Designing a minibinder against ferrous iron transport protein A

The site on ferrous iron transport protein A, from unclassified Rhodospirillales, posed a problem of mixed chemistry. Greasy loop side chains lay among exposed backbone groups and charged strand residues, so a helical binder had to cover the nonpolar surface without stranding the polar groups around it.

Target sequence: MPISQEHIIAGRSYRTAANELREVSAIEQDEVVYHSLFPGAAGLMVRTHAKRVALIRFAAEAQTEVERPLHGAGRAPA

Starting binder, 71 residues: SREIRALMKKIRSVMNRAEKAGRISPADIDYLVEQLFELQRLVQKSSPEFMKEFVRIRDRFHRIVARLQNQ

Predicted complex (target, then binder):
């Protein structure tokens, strides 16, 4: 079920049908700037460099929102 | 099966070149992440043997990035 364009917000993360995790860093003139995050063992993440795609395409590819991005989400001490 | 093996070969080839060069480019990281998500998708519908191979490839990729990205 695609997510509406209005629900794509900087600072939030989304998962695609291919199970790709995407973290949105910015929305600029109807383009989404995002990074893909590829998980490994023990909470490891490989983060791609920033990618750009049209907002309409990003929204069409997104399936679900991830409410808790993994940025510092592992066992982050206070 | 044949798609899985072909994709594994492509992924391993890029990882092998990065290790030989002692560095991994941002473009190669992006490519590998994209291909690894596709491999994961295919492997989930396959066999335990392919899943074990995927896990080894996944772990190797993370080690390569950890070692070479910050060089």
């Amino acid at each position: 079920m695609p997510i509406s364009q209005e629900h794509i917000i900087a600072g939030r993360s989304y998962r695609t049908a291919a199970n790709e995790l995407r973290e949105v860093s910015a929305i600029e003139q109807d383009e989404v700037v995002y990074h893909s995050l590829f998980p490994g063992a023990a909470g490891l993440m490989v983060r791609t460099h920033a990618k750009r795609v049209a907002l309409i395409r990003f929204a069409a590819e997104a399936q679900t929102e991830v409410e808790r991005p993994l940025h510092g989400a592992g066992r982050a001490p206070a | 099966s044949r798609e899985i093996r072909a994709l594994m070969k492509k992924i391993r080839s890029v990882m092998n070149r990065a290790e030989k060069a002692g560095r991994i480019s941002p473009a190669d990281i992006d490519y590998l992440v994209e291909q690894l998500f596709e491999l994961q998708r295919l492997v989930q519908k396959s066999s335990p043997e392919f899943m074990k191979e995927f896990v080894r490839i996944r772990d190797r990729f993370h080690r390569i990035v950890a070692r070479l990205q910050n060089q």

All structures and outcomes here came from a structure prediction model and may not reflect real binding.

At the start, the binder's second and third helices gathered around the target's Phe38. Binder Phe37 reached toward the target's Asn19 and Glu20, while binder Asp30 and His62 supplied hydrogen bonds. Every replacement below was made in the binder, starting from the current lead, the best design up to that point.

Design 1 combined I29W and Q40L in the second helix. Ile29 had grazed the target's Val46, and Gln40 its Asn19 and Phe38. The variant was predicted to reduce affinity. The model could not place it reliably, so no new contacts could be read. Tryptophan may have been too bulky for this margin, but the two replacements were not separated.

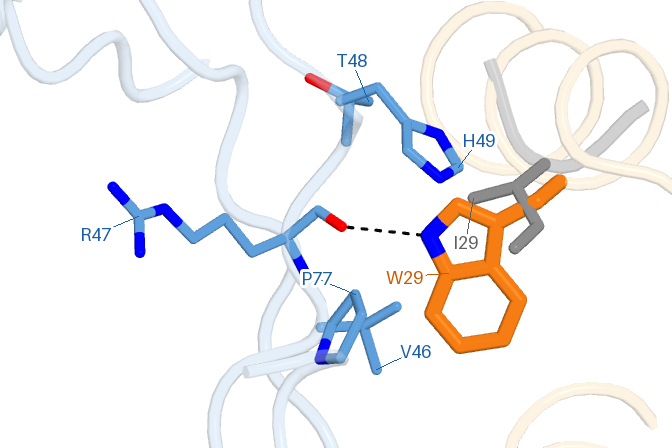
I29W near target Val46, Arg47, Thr48 and His49, with the old side chain gray, the new one orange and target residues blue. In every panel, a dashed line is a polar contact in that particular model; a bond that most other predictions lack is treated as absent in the text.

Design 2 carried P26Y and L36I, also in the second helix. Pro26 had brushed the target's His49, and Leu36 had rested on its Phe38. Introducing the pair decreased predicted affinity and left the binding geometry uncertain. Isoleucine branches close to the backbone and might have fitted the target's ring less well, though the tyrosine could equally have been responsible.

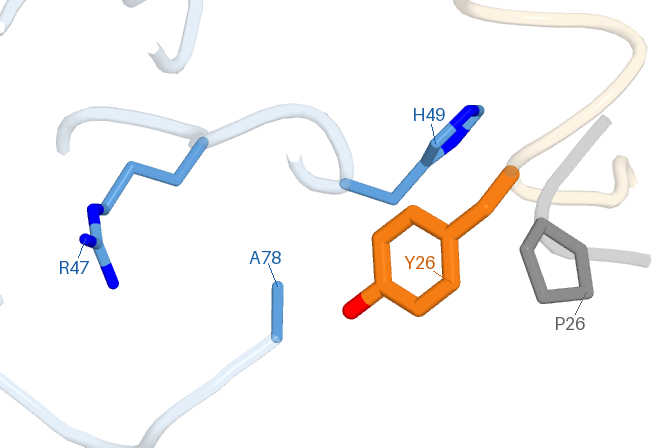
P26Y beside target Arg47, His49 and Ala78.

Design 3 paired K20R with F37W. Lys20, in the first helix, had no lasting target contact, whereas Phe37 lay against the target's Asn19, Glu20, Leu37, Phe38 and Pro39. Relative to the current lead, predicted affinity was about the same. Arg20 stayed out of the interface. Trp37 kept the old contacts, reached the target's Leu21 and hydrogen-bonded to its Ser36, while binder Phe54 met target Phe38. The larger ring evidently fitted without a net gain, and neither replacement was kept.

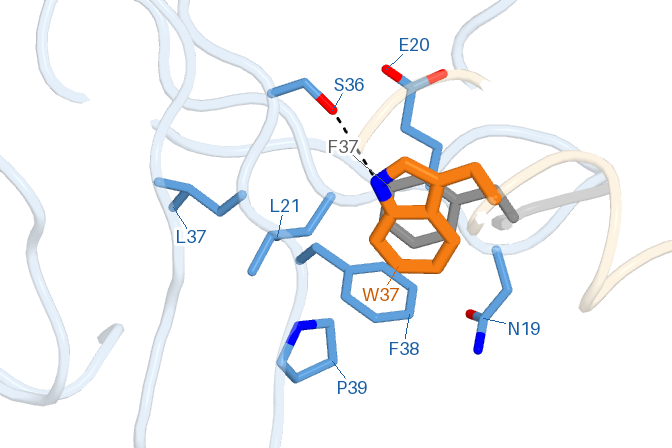
F37W among target Asn19, Glu20, Leu21, Ser36, Leu37, Phe38 and Pro39.

Design 4 made V65Y and Q69R in the third helix, where Val65 had sat on the target's Val46 and Gln69 had skimmed its Arg47. In the modelled complex this was an affinity-reducing change. No dependable arrangement emerged. Tyrosine may have lacked room in this binder, or arginine may have been repelled by the target's Arg47.

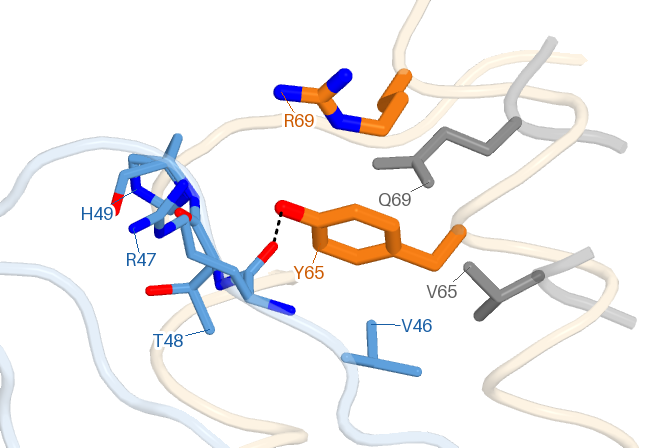
V65Y and Q69R facing target Val46, Arg47, Thr48 and His49.

Design 5 joined P26D to V65Y, changing the proline at the edge of target His49 and the valine on target Val46. These replacements lowered the expected affinity, again without a trustworthy placement. Tyr65 was common to this design and the previous one, suggesting that the starting interface accommodated it poorly, although it was never tested alone.

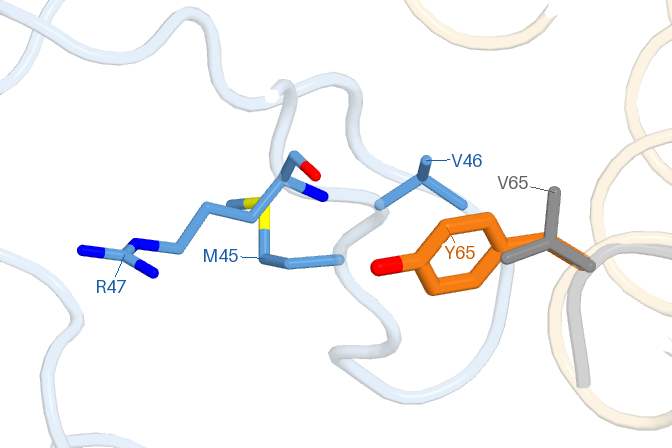
V65Y, laid onto the earlier design's pose, by target Met45, Val46 and Arg47.

Design 6 had only I29T, at the isoleucine that lightly touched target Val46. Predicted affinity fell relative to the current lead, and the model lost confidence in the complex. So faint a contact hardly explained the result. A smaller, polar residue with modest helix propensity may have unsettled the binder's own packing.

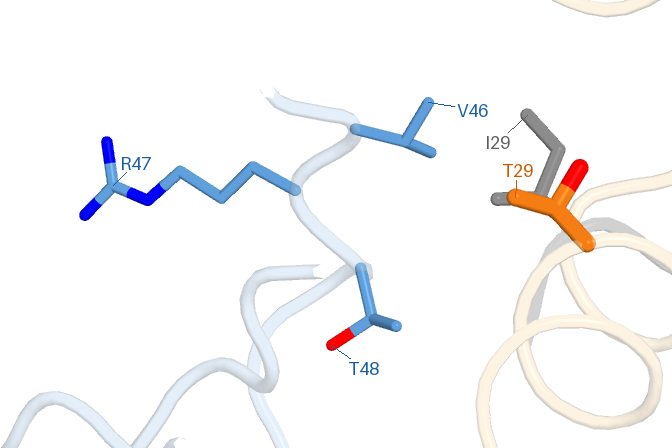
I29T near target Val46, Arg47 and Thr48.

Design 7 had only F61L. Phe61, in the third helix, had leaned on the target's Phe38 and Val46. The variant was computed to bind more weakly, with no well-defined position on the target. Leucine preserved the nonpolar character but apparently could not stand in for the flat ring in the starting arrangement.

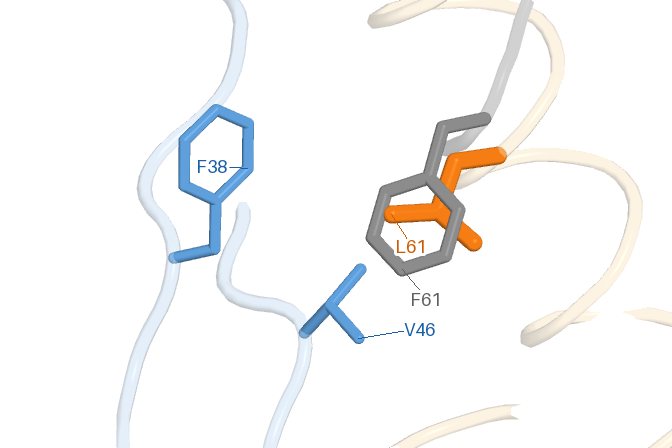
F61L opposite target Phe38 and Val46.

Design 8 combined D30M and F37L. Asp30 had touched the target's Thr48, His49 and Lys51, hydrogen-bonding to the histidine's side chain and backbone. Phe37 had bridged the target's Asn19–Glu20 strand and Leu37–Pro39 stretch. Introducing both decreased predicted affinity, and no credible complex was found. Methionine could not reproduce the carboxylate's bonding and leucine offered less surface, so either loss might have mattered.

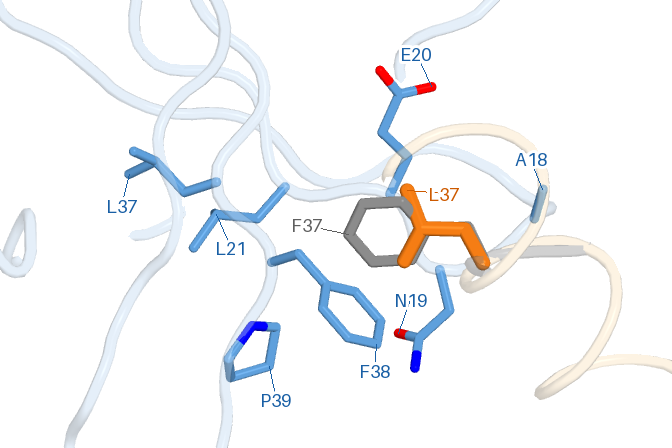
F37L, laid onto the earlier design's pose, near target Asn19, Glu20, Leu37, Phe38 and Pro39.

Design 9 brought F37W together with F61S. Both phenylalanines had contacted target Phe38, with Phe37 extending toward the target's Asn19 and Glu20 and Phe61 toward its Val46. Predicted affinity rose, and this became the current lead.

The binder shifted on the target. Trp37 now also reached the target's Arg15, Leu21 and Met45 and hydrogen-bonded to the backbone of its Leu37, while Ser61 only grazed its Phe38. Binder Ile29 settled against target Phe38 and Thr48, and binder Asp30 exchanged its bonds to target His49 for a salt bridge with target Lys51. Since tryptophan had brought no gain in design 3, the small serine probably allowed a new seating that suited the indole, a move that leucine at 61 had not achieved alongside Phe37.

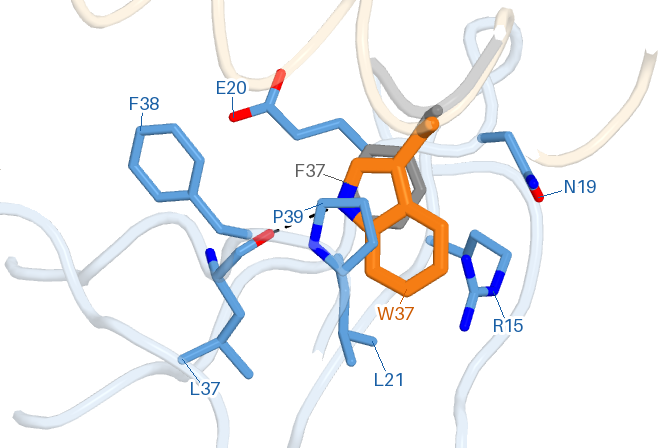
F37W, with the old binder laid onto the new pose, among target Arg15, Asn19, Glu20, Leu21, Leu37, Phe38 and Pro39.

Design 10 made P26D alone, at a proline that now had no persistent target contact. The model rated it an affinity-enhancing change, and it was carried forward. Asp26 made no steady contact either, and binder Arg58 lost touch with target Gly40, so the contacts did not explain the gain. Aspartate often suits the start of a helix, which may have contributed.

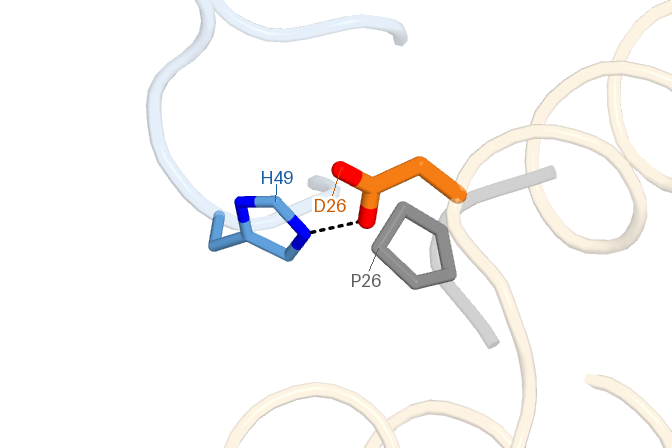
P26D with target His49.

Design 11 carried W37F and V65W. Trp37 had filled the area around the target's Arg15, Leu21, Pro39 and Met45 and bonded to the backbone of its Leu37, while Val65 now touched its Phe38. The pair sharply decreased predicted affinity and gave no reliable structure for the complex. Phenylalanine lacks the indole's reach and its NH donor, though crowding by Trp65 was also possible.

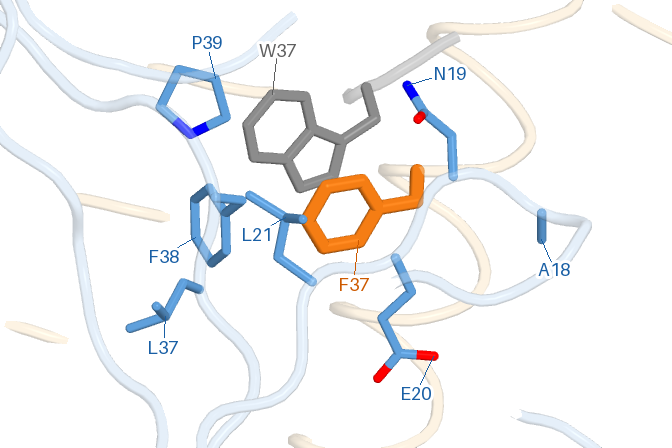
W37F among target Asn19, Glu20, Leu21, Leu37, Phe38 and Pro39.

Design 12 paired H62F with Q69R. His62 had lain against the target's Phe38 and Val46 and hydrogen-bonded to the backbone of its Pro39. Gln69 had touched the target's Thr48 and His49 and bonded to the backbone of its Arg47 and His49. Expected affinity was far below that of the current lead, and the placement was unresolved. Both replacements altered residues that bonded to target backbone, and phenylalanine could not form such a bond at all.

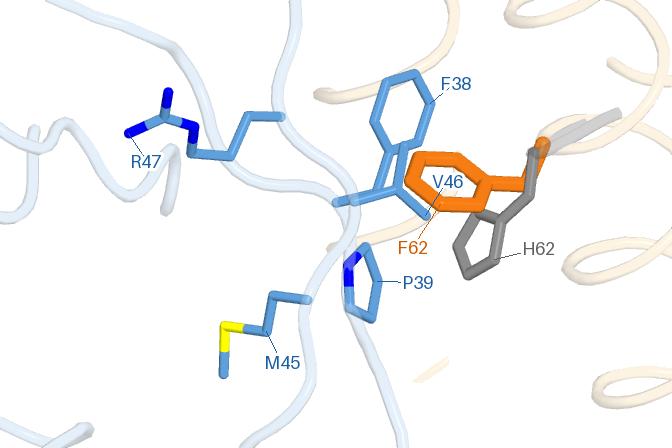
H62F, laid onto the earlier design's pose, by target Phe38, Pro39, Met45, Val46 and Arg47.

Design 13 combined R41F, at a second-helix arginine that brushed target Asn19, with V65Y, at the valine on target Phe38. The variant was predicted to enhance affinity and became the current lead.

Phe41 remained at the fringe of target Asn19. Tyr65 spread across the target's Phe38, Val46 and Thr48 and hydrogen-bonded to the backbone of its His49. Binder Arg58 and Ser61 closed in on target Gly40 and Phe38, respectively, while binder Ile29, Leu32 and Val33 gave up some packing. The contacts pointed to tyrosine, although it was not isolated. The shifted binder, with serine one helical turn away at 61, plausibly offered room that designs 4 and 5 had lacked.

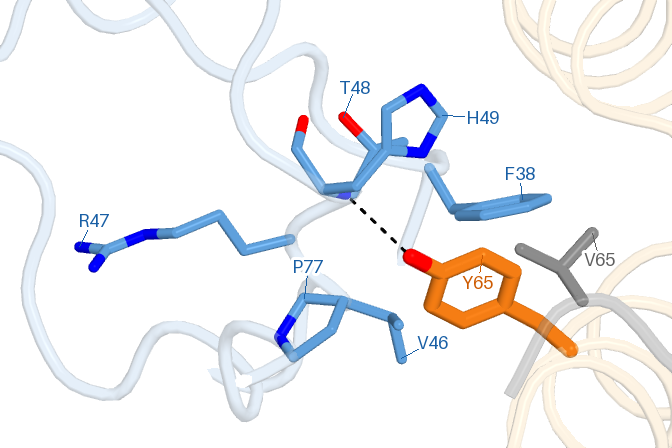
V65Y against target Phe38, Val46, Thr48 and His49.

Design 14 made D26G and Q69K. Asp26 had by now just reached target His49, and Gln69 no longer held a steady contact. Introducing them left predicted affinity essentially unchanged, and the current lead stayed. Neither new residue engaged the target, consistent with both positions being peripheral in this complex.

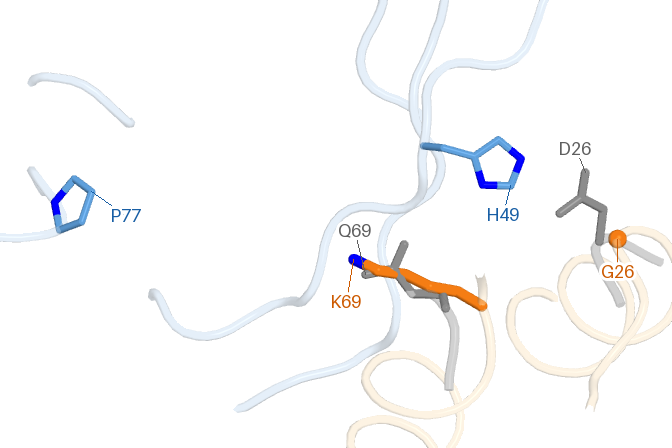
D26G and Q69K with target His49 and Pro77.

Design 15 joined H62F to Y65V. Both old residues had covered target Phe38 and Val46, with His62 bonding to the backbone of target Pro39 and Tyr65 to that of target His49. Predicted affinity dropped steeply, and the model offered no convincing placement. Neither new side chain could hydrogen-bond. Earlier leads had tolerated Val65, which cast suspicion on Phe62, also present in design 12.

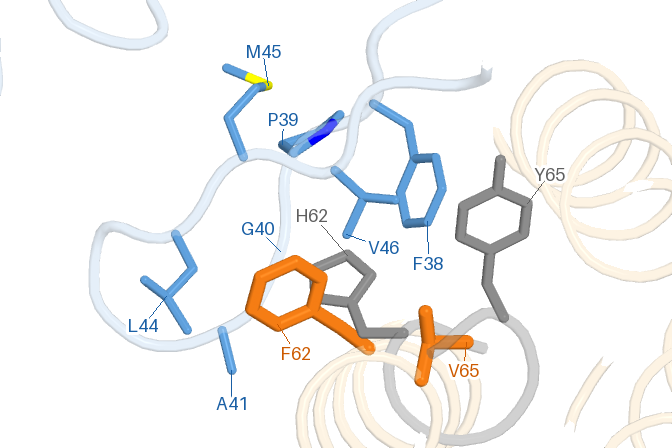
H62F and Y65V near target Phe38, Pro39, Gly40, Met45 and Val46.

Design 16 carried D26H and W37M, replacing the aspartate that skimmed target His49 and the tryptophan that spanned target Arg15, Leu21, Pro39 and Met45. This was computed to be a strongly affinity-reducing change, with the geometry left in doubt. Position 26 had tolerated glycine, so methionine was the likelier cause, being flexible, narrow and unable to donate the indole's hydrogen bond.

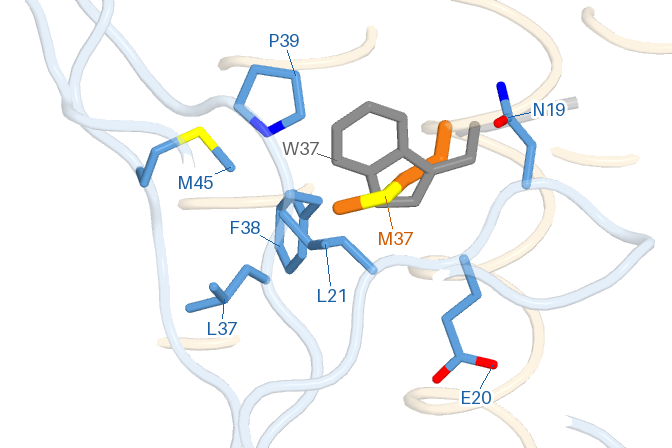
W37M among target Asn19, Glu20, Leu21, Leu37, Phe38, Pro39 and Met45.

Design 17 paired E38K with S61V. The binder's Glu38, in the second helix, had grazed target Ala18, and Ser61 had rested on target Phe38. The replacements decreased predicted affinity and were not kept. Lys38 made no lasting contact, and Val61 still met target Phe38. Binder Leu36 and His62 lost that ring, however, and His62 lost its bond to target Pro39. New contacts from binder Trp37, Arg58 and Asp59 to target Leu37, Gly40 and Ala41, respectively, did not compensate. The branched valine may have pushed its neighbors out of position, though the charge reversal could not be excluded.

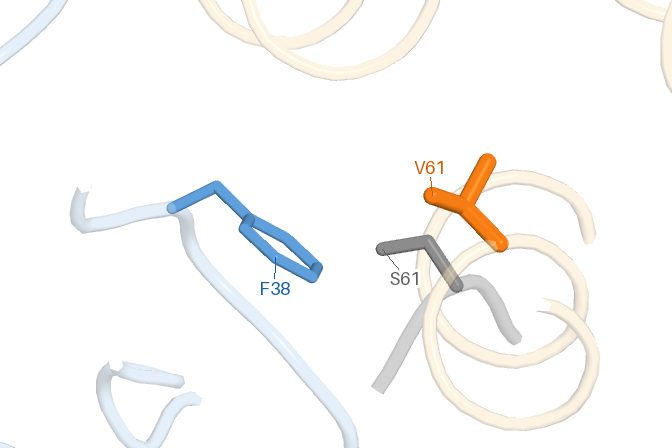
S61V beside target Phe38.

Design 18 made W37F and F41I. Trp37 had held its broad patch and its bond to the backbone of target Leu37, while Phe41 had only brushed target Asn19. Relative to the current lead, predicted affinity was greatly lowered, and no secure placement remained. As in designs 11 and 16, loss of the tryptophan was the most likely reason, though it was never removed alone.

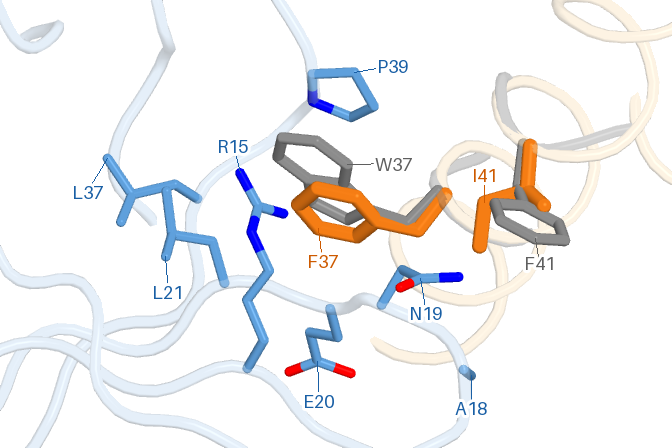
W37F and F41I, laid onto the earlier design's pose, near target Arg15, Ala18, Asn19, Glu20, Leu21, Leu37 and Pro39.

The best overall was design 13, carrying P26D, F37W, R41F, F61S and V65Y. Its interface was modelled with confidence, and its predicted binding was far better than that of the starting binder.

Final sequence: SREIRALMKKIRSVMNRAEKAGRISDADIDYLVEQLWELQFLVQKSSPEFMKEFVRIRDRSHRIYARLQNQ

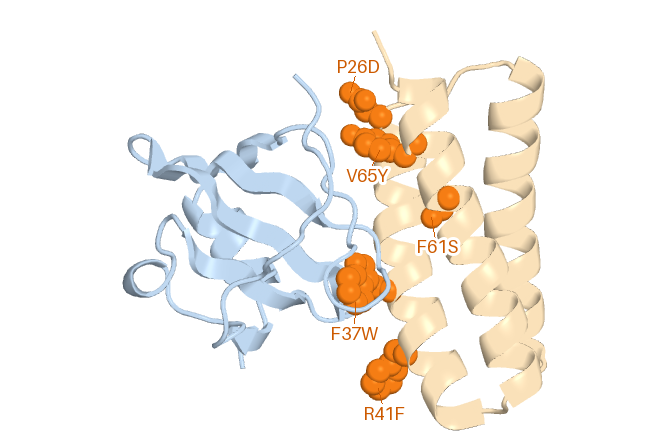
The final complex, with the target pale blue, the binder pale orange and side chains that differ from the start as orange spheres.

The predictions favored a binder that enclosed the target's Phe38 and Pro39 while hydrogen-bonding to nearby backbone. On the binder, that meant tryptophan at 37, bonded to target Leu37, paired with a small serine at 61. In that setting they favored histidine at 62 and tyrosine at 65, each combining ring packing with a backbone bond, to target Pro39 and His49 respectively. Binder Val33, Leu36, Phe54 and Arg58 completed the packing, and Asp30 provided a negative charge for target Lys51.

The predictions disfavored variants that shrank Trp37, put phenylalanine at 62 or valine at 61, or introduced Tyr65 while Phe37 and Phe61 remained, although each came with a second replacement. Changing Ile29 in the starting binder also fared poorly. Above all, they favored side chains suited to the way the binder sat, since a replacement that accompanied a loss in one arrangement could accompany a gain in another.